The target is a DUF424 family protein from Candidatus Nanopusillus sp.: MRAYINIYESLQGKIITLCDEELLGRTIKQSDMKYNIGEFYKGELVNLSKVDKEFFEDVSSIHAIGKNVIKRLLDIGIINREDLNKVRYIGDVPILLIFYV

The starting design is an 89-residue minibinder: DKEEKIAKFFLDTFEEAFEEIVENEKFRKTFKKLIEAIYKEFLNIKKNLKGHHPIDILEELFNLILLLFPLPPKRYKRIKRRFDKVLEQ

The target site includes strand residues Tyr8, Ile15, Met33, Tyr35, Ile90 and Phe99, with Glu39 and Phe40 on a helix. All structures and outcomes here come from computational prediction, not from measurement. Each design modifies the working design, the best so far. Initially this is the starting sequence, which has no reliable placement on the target.

## Design 1

Ala37Lys + Ile57Val alters binder helices 2 and 3, where no contacts can yet be assigned. With these mutations, the target is predicted to be engaged worse. The complex remains uncertain and offers no explanation.

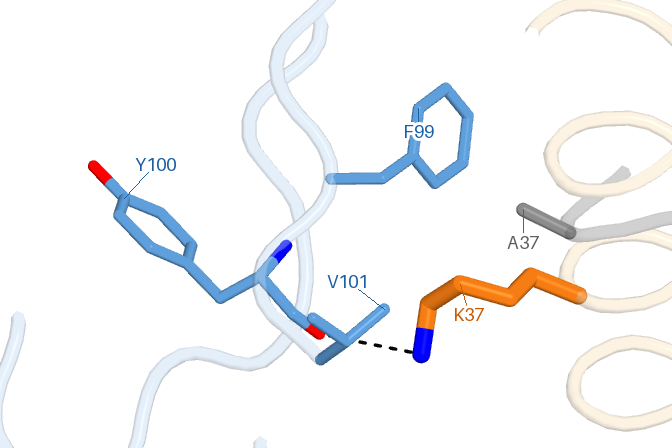
Ala37Lys beside target Phe99 and Tyr100, with the old side chain gray, the new orange and target residues blue. The close-ups each come from a single predicted structure, whose polar contacts are dashed; a bond that most other predictions lack is treated as absent in the text.

## Design 2

Leu11Lys + Asn48Gln alters helices 1 and 2, again without established contacts. The modelled variant binds far more favorably and becomes the working design. Gln48 lies against target Tyr8 and hydrogen-bonds to the Glu9 backbone, while Lys11 makes no lasting contact. Glutamine's extra reach may matter, although neither mutation is tested alone.

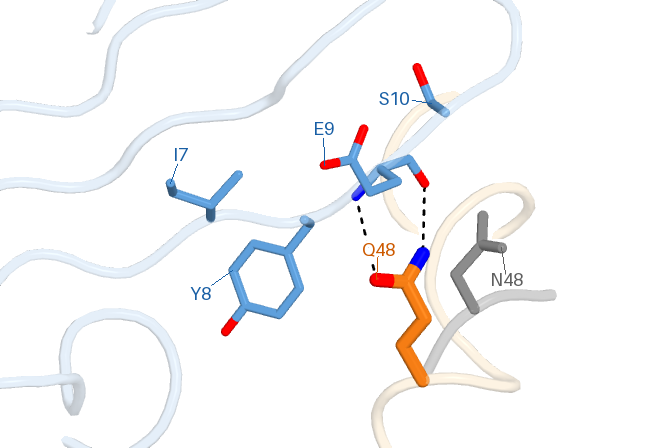
Asn48Gln beside target Tyr8 and Glu9.

## Design 3

Ala37Met + Ile57Arg replaces an alanine against target Phe99 and an isoleucine against target Glu39 and Phe40. The predicted grip loosens greatly, leaving no dependable placement. Either longer side chain could crowd a close fit.

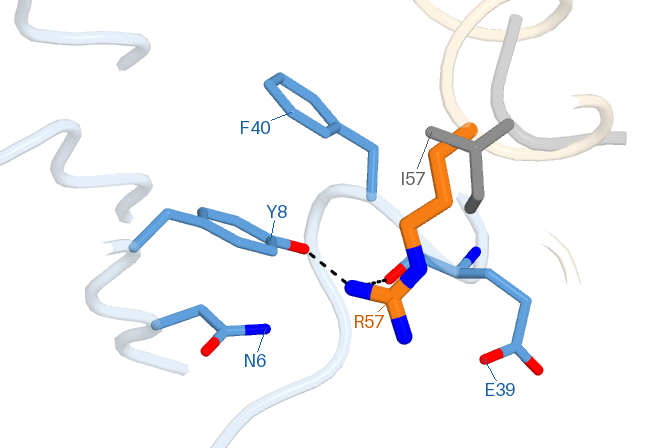
Ile57Arg near target Tyr8, Glu39 and Phe40.

## Design 4

In Lys40Arg + Asn44Ala, the original lysine has no regular partner, while the asparagine touches target Ser10 and hydrogen-bonds to Gln12. The result is predicted to be a much better binder and is carried forward.

Arg40 stays unengaged, and Ala44 only grazes target Glu9 and Ser10. Elsewhere, binder Leu67 gains target Lys34 and binder Tyr76 hydrogen-bonds to target Gln30, while binder Glu60 loses hydrogen bonds. A smaller residue at 44 may let the helices settle differently.

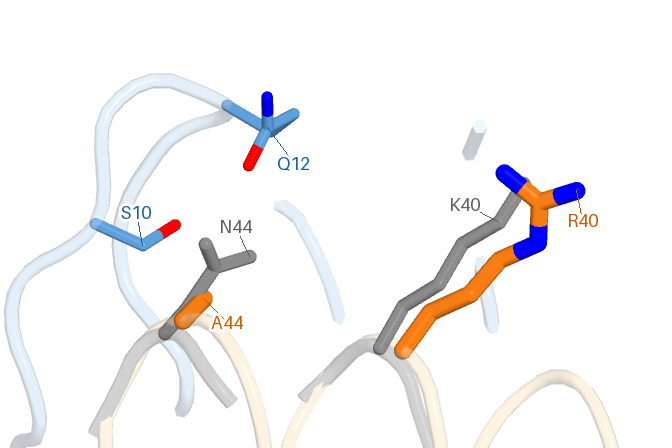
Lys40Arg + Asn44Ala with target Ser10 and Gln12.

## Design 5

Leu61Met + Asn63Val changes helix 3 residues that touch target Phe40 and Met33, respectively. The change seems to do nothing for predicted binding and is not kept. Met61 preserves the Phe40 contact, plausibly as a similar nonpolar group, while Val63 merely brushes target Lys34.

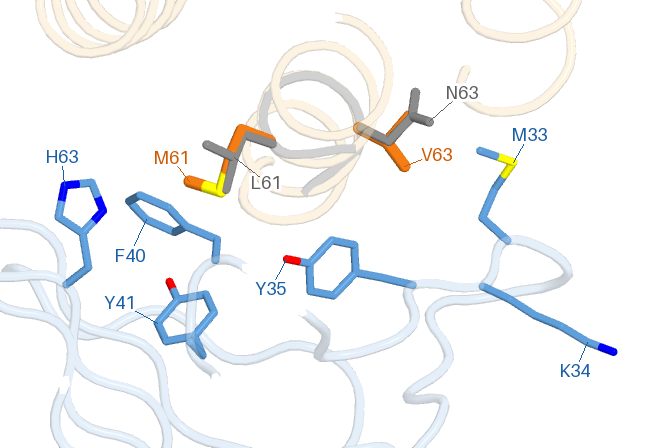
Leu61Met + Asn63Val with target Met33, Lys34 and Phe40.

## Design 6

Gln48Arg + Leu68Asp replaces the glutamine at target Tyr8 and Glu9 and a leucine against target Arg88, Ile90 and Ile95. With both in place, predicted engagement is far worse, and no reliable complex forms. Burying a carboxylate beside isoleucines is probably costly, though Arg48 may contribute.

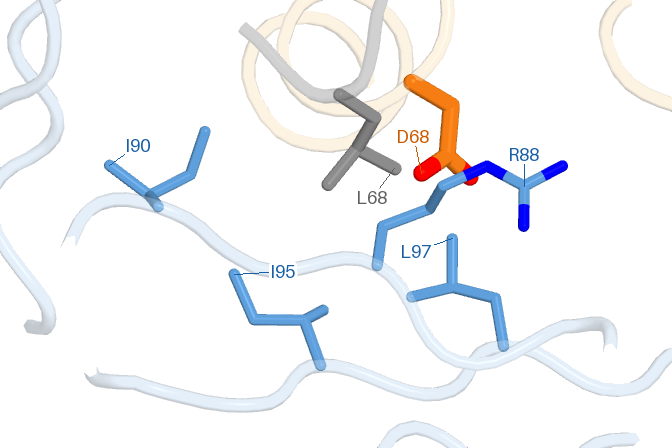
Leu68Asp with target Arg88, Ile90 and Ile95.

## Design 7

Glu41Asp + Leu43Ile shortens a glutamate that touches target Ile15 and Phe99 and hydrogen-bonds to Ser61 and His63; binder Leu43 has no stable target partner. The modelled variant binds less favorably. Asp41 keeps the same partners, but binder Tyr76 loses its hydrogen bond to target Gln30. Reaching with a shorter side chain may shift the binder.

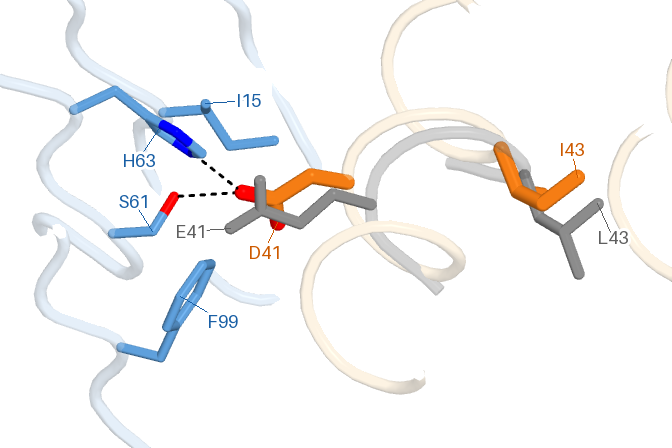
Glu41Asp + Leu43Ile with target Ser61 and His63.

## Design 8

His52Arg + Leu68Tyr changes a loop residue against target Glu39 and the leucine at target Arg88, Ile90 and Ile95. The computed grip loosens. Arg52 forms a salt bridge with Glu39, and Tyr68 hydrogen-bonds to the target backbone at Lys86 and Leu97 but leaves Ile90. The new polar bonds apparently fail to repay contacts lost here and at binder Leu67 and Tyr76.

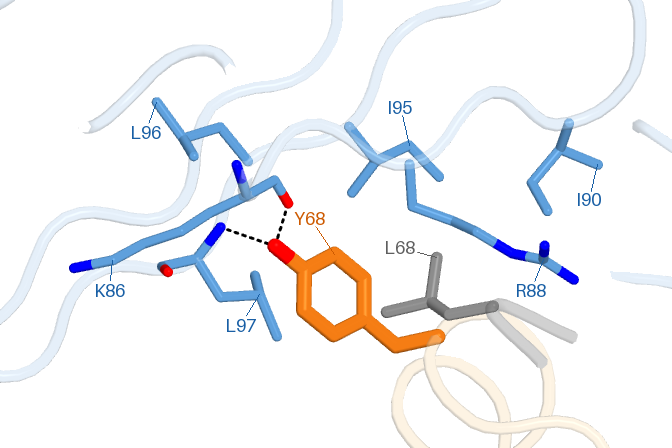
Leu68Tyr with target Lys86, Ile90 and Leu97.

## Design 9

Glu41Asp + Pro73Glu alters the partner of target Ser61 and His63, and a proline touching target Ser31. A poorer binder is predicted. Asp41 retains its bonds, while binder Tyr76 again loses its bond to target Gln30. Glu73 also approaches target Asp32, where like charges may repel.

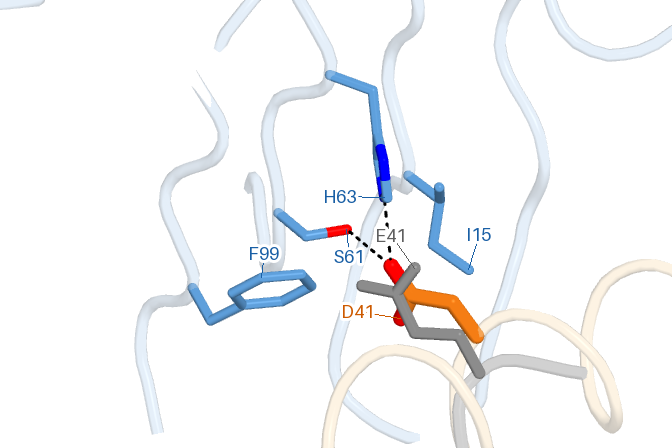
Glu41Asp with target Ile15, Ser61, His63 and Phe99.

## Design 10

Leu49Tyr + Tyr76Trp enlarges a leucine on target Tyr8 and a tyrosine spanning target Gln30, Ser31 and Met33. The change seems to hurt predicted binding badly. Tyr49 hydrogen-bonds to target Glu39 instead of covering Tyr8, and Trp76 retains only Met33. Both larger rings probably fit less well.

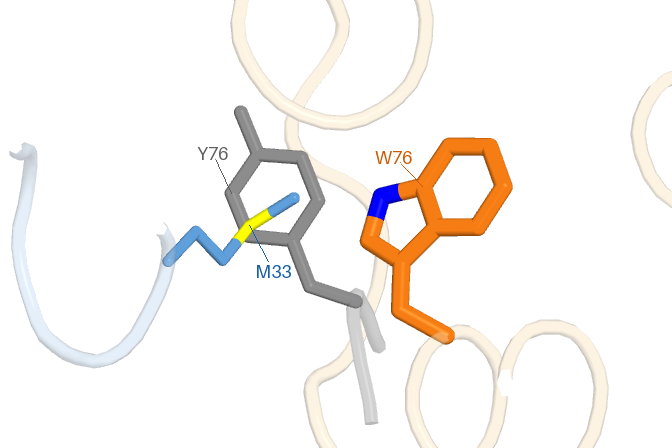
Tyr76Trp beside target Met33, with the old binder superimposed on the new pose.

## Design 11

Asp56Glu + Asn63Val replaces an aspartate without a consistent partner and the asparagine on target Met33. With this pair, predicted engagement is better, giving a new working design. Glu56 remains unengaged, and Val63 rests on Met33, whose nonpolar side chain may prefer valine. However, Val63 brings no net gain alongside Met61 in design 5, so the credit is uncertain.

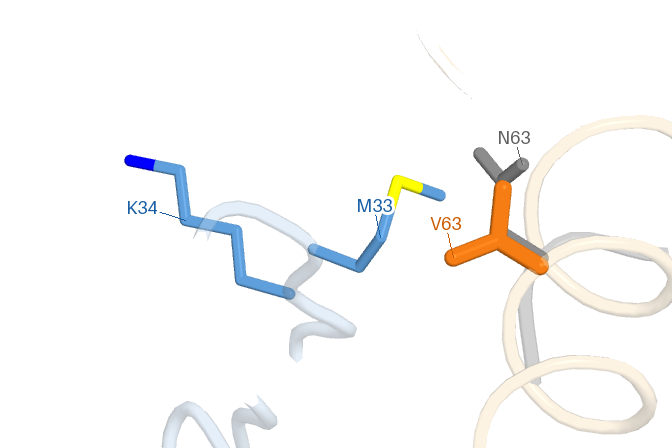
Asn63Val with target Met33 and Lys34.

## Design 12

Ile38Val + Pro73Glu changes an isoleucine on target Phe99 and a proline now just grazing target Ser31. The modelled variant binds about as favorably and is not adopted. Val38 still reaches Phe99, and Glu73 lies against Ser31. This tolerance points toward Asp41 as the liability in design 9.

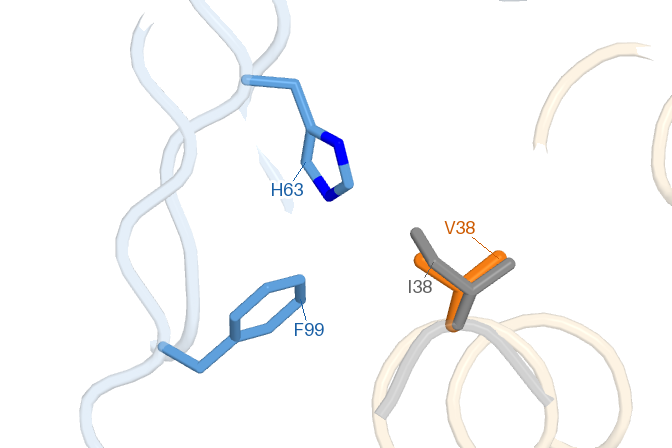
Ile38Val with target His63 and Phe99.

## Design 13

Glu41Asp + Phe69Met changes the glutamate bonded to target Ser61 and His63, and a loop residue without lasting target contact. The predicted grip loosens sharply. Asp41 keeps its partners and Met69 gains none, while binder Val63 loses target Met33. Contacts hardly explain so large a loss; Phe69 may support the binder's own fold.

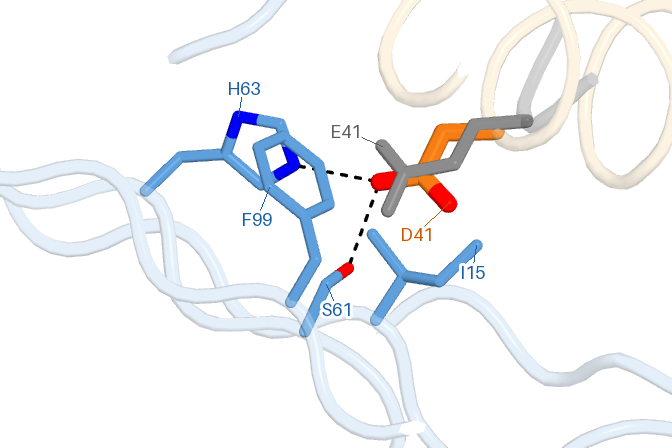
Glu41Asp beside target Ser61 and His63.

## Design 14

Leu66Phe + Leu67Phe replaces leucines on target Met33, the latter also touching Gln30, Lys34, Tyr35 and Ile90. A much poorer binder is expected. The rings keep these partners, but binder Val63, Leu68 and Tyr76 lose contacts, suggesting that added bulk displaces neighbors.

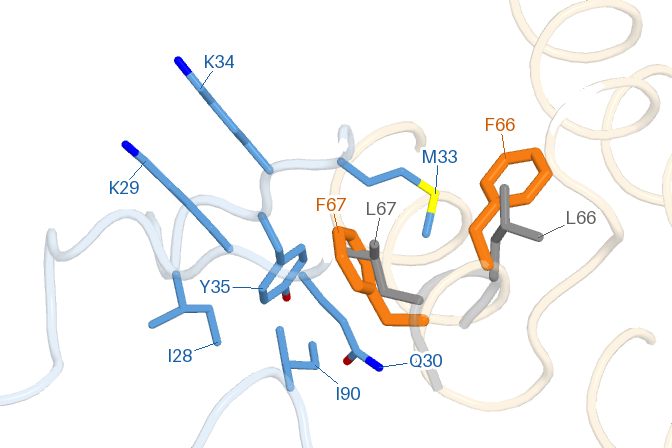
Leu66Phe + Leu67Phe with target Met33, Tyr35 and Ile90.

## Design 15

Leu61His + Leu66His replaces leucines on target Phe40 and Met33, respectively. The change appears to hurt greatly in the prediction. The histidines reach the same residues, but their polar rings probably suit these nonpolar surfaces poorly.

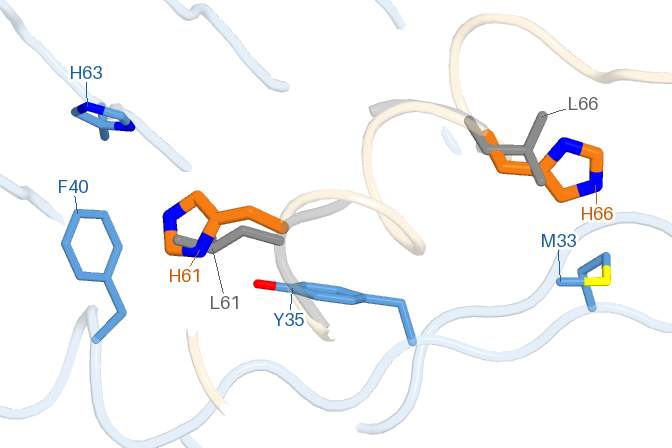
Leu61His + Leu66His with target Met33 and Phe40.

## Design 16

Gln48Leu + Leu64Trp alters the glutamine at target Tyr8 and Glu9 and a leucine on target Tyr35. With these mutations, computed engagement is far worse, and the placement becomes uncertain. Leucine cannot supply glutamine's side-chain hydrogen bond, and tryptophan may be too large.

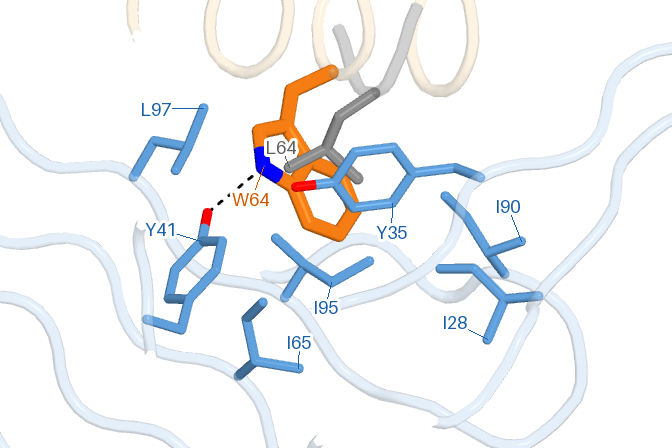
Leu64Trp with target Tyr35, Tyr41 and Ile95.

## Design 17

Ile45Lys + Ile57Ala replaces one isoleucine on target Tyr8 and another on target Glu39 and Phe40. The modelled variant binds far less favorably and finds no convincing position. Loss of nonpolar cover for the aromatic rings is a plausible cause.

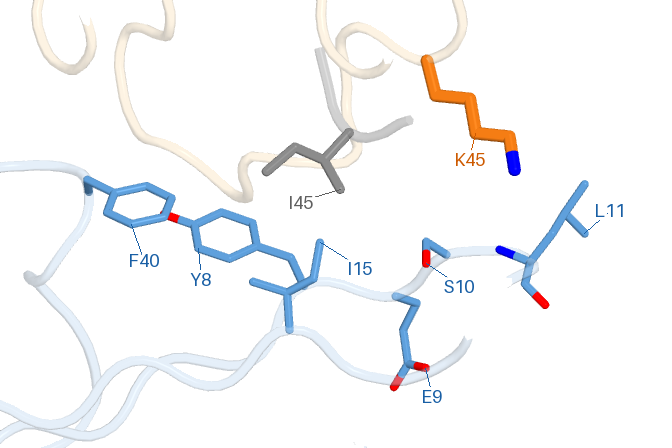
Ile45Lys near target Tyr8 and Ile15, with the variant superimposed on the earlier design's pose.

## Design 18

Leu61Pro + Lys80His changes the leucine on target Phe40 and a lysine against target Asp32 and Met33. The predicted grip slackens greatly. Pro61 still touches Phe40, but His80 disengages. Proline may distort helix 3, and histidine lacks lysine's reach and dependable positive charge.

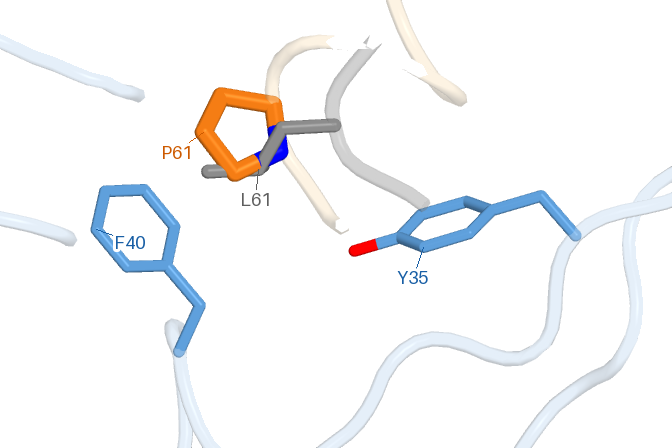
Leu61Pro with target Tyr35 and Phe40.

## Design 19

Leu34Ala + Tyr76Arg replaces a leucine on target Phe99 and the tyrosine across target Gln30, Ser31 and Met33. A far poorer binder is predicted. Ala34 scarcely reaches Phe99, binder Ile38 loses it, and Arg76 keeps only Met33. Thinner packing in both regions probably contributes.

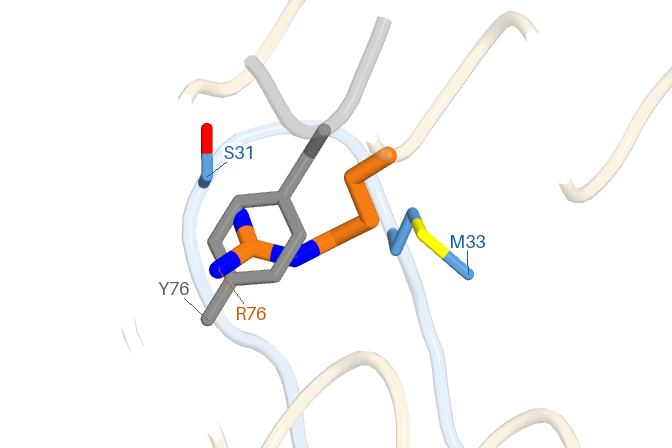
Tyr76Arg with target Ser31 and Met33, the old binder superimposed on the new pose.

## The resulting interface

Design 11 is the best overall, carrying Leu11Lys + Lys40Arg + Asn44Ala + Asn48Gln + Asp56Glu + Asn63Val. It is predicted to bind far better than the start, through a confidently modelled interface.

Its sequence is: DKEEKIAKFFKDTFEEAFEEIVENEKFRKTFKKLIEAIYREFLAIKKQLKGHHPIEILEELFVLILLLFPLPPKRYKRIKRRFDKVLEQ

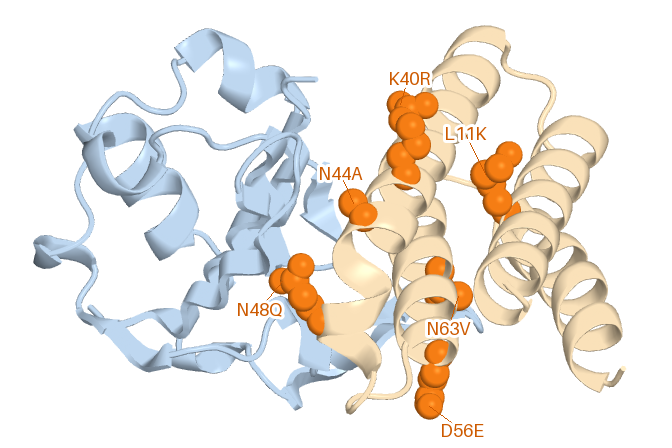
The final complex, with the target pale blue, the binder pale orange and side chains differing from the start as orange spheres.

On binder helix 2, the predictions favor nonpolar Leu34, Ala37 and Ile38 (or valine) around target Phe99, and Ile45 and Leu49 on target Tyr8. Polar groups appear to need reach: Glu41 to target Ser61 and His63, and Gln48 to the target Glu9 backbone. Position 44 can be small.

On helix 3, they favor aliphatic side chains: 57 and 61 against target Phe40, 63 and 66 against Met33, 64 and 67 against Tyr35, and 68 against Ile90 and Ile95. Binder Tyr76 and Lys80 cover the target stretch from Gln30 to Met33.

Because the mutations come in pairs, these individual preferences are inferences. Together, the predictions argue against shortening Glu41, replacing Tyr76, putting proline within helix 3, or introducing charges and bulky rings at the aliphatic contacts, even where new hydrogen bonds result.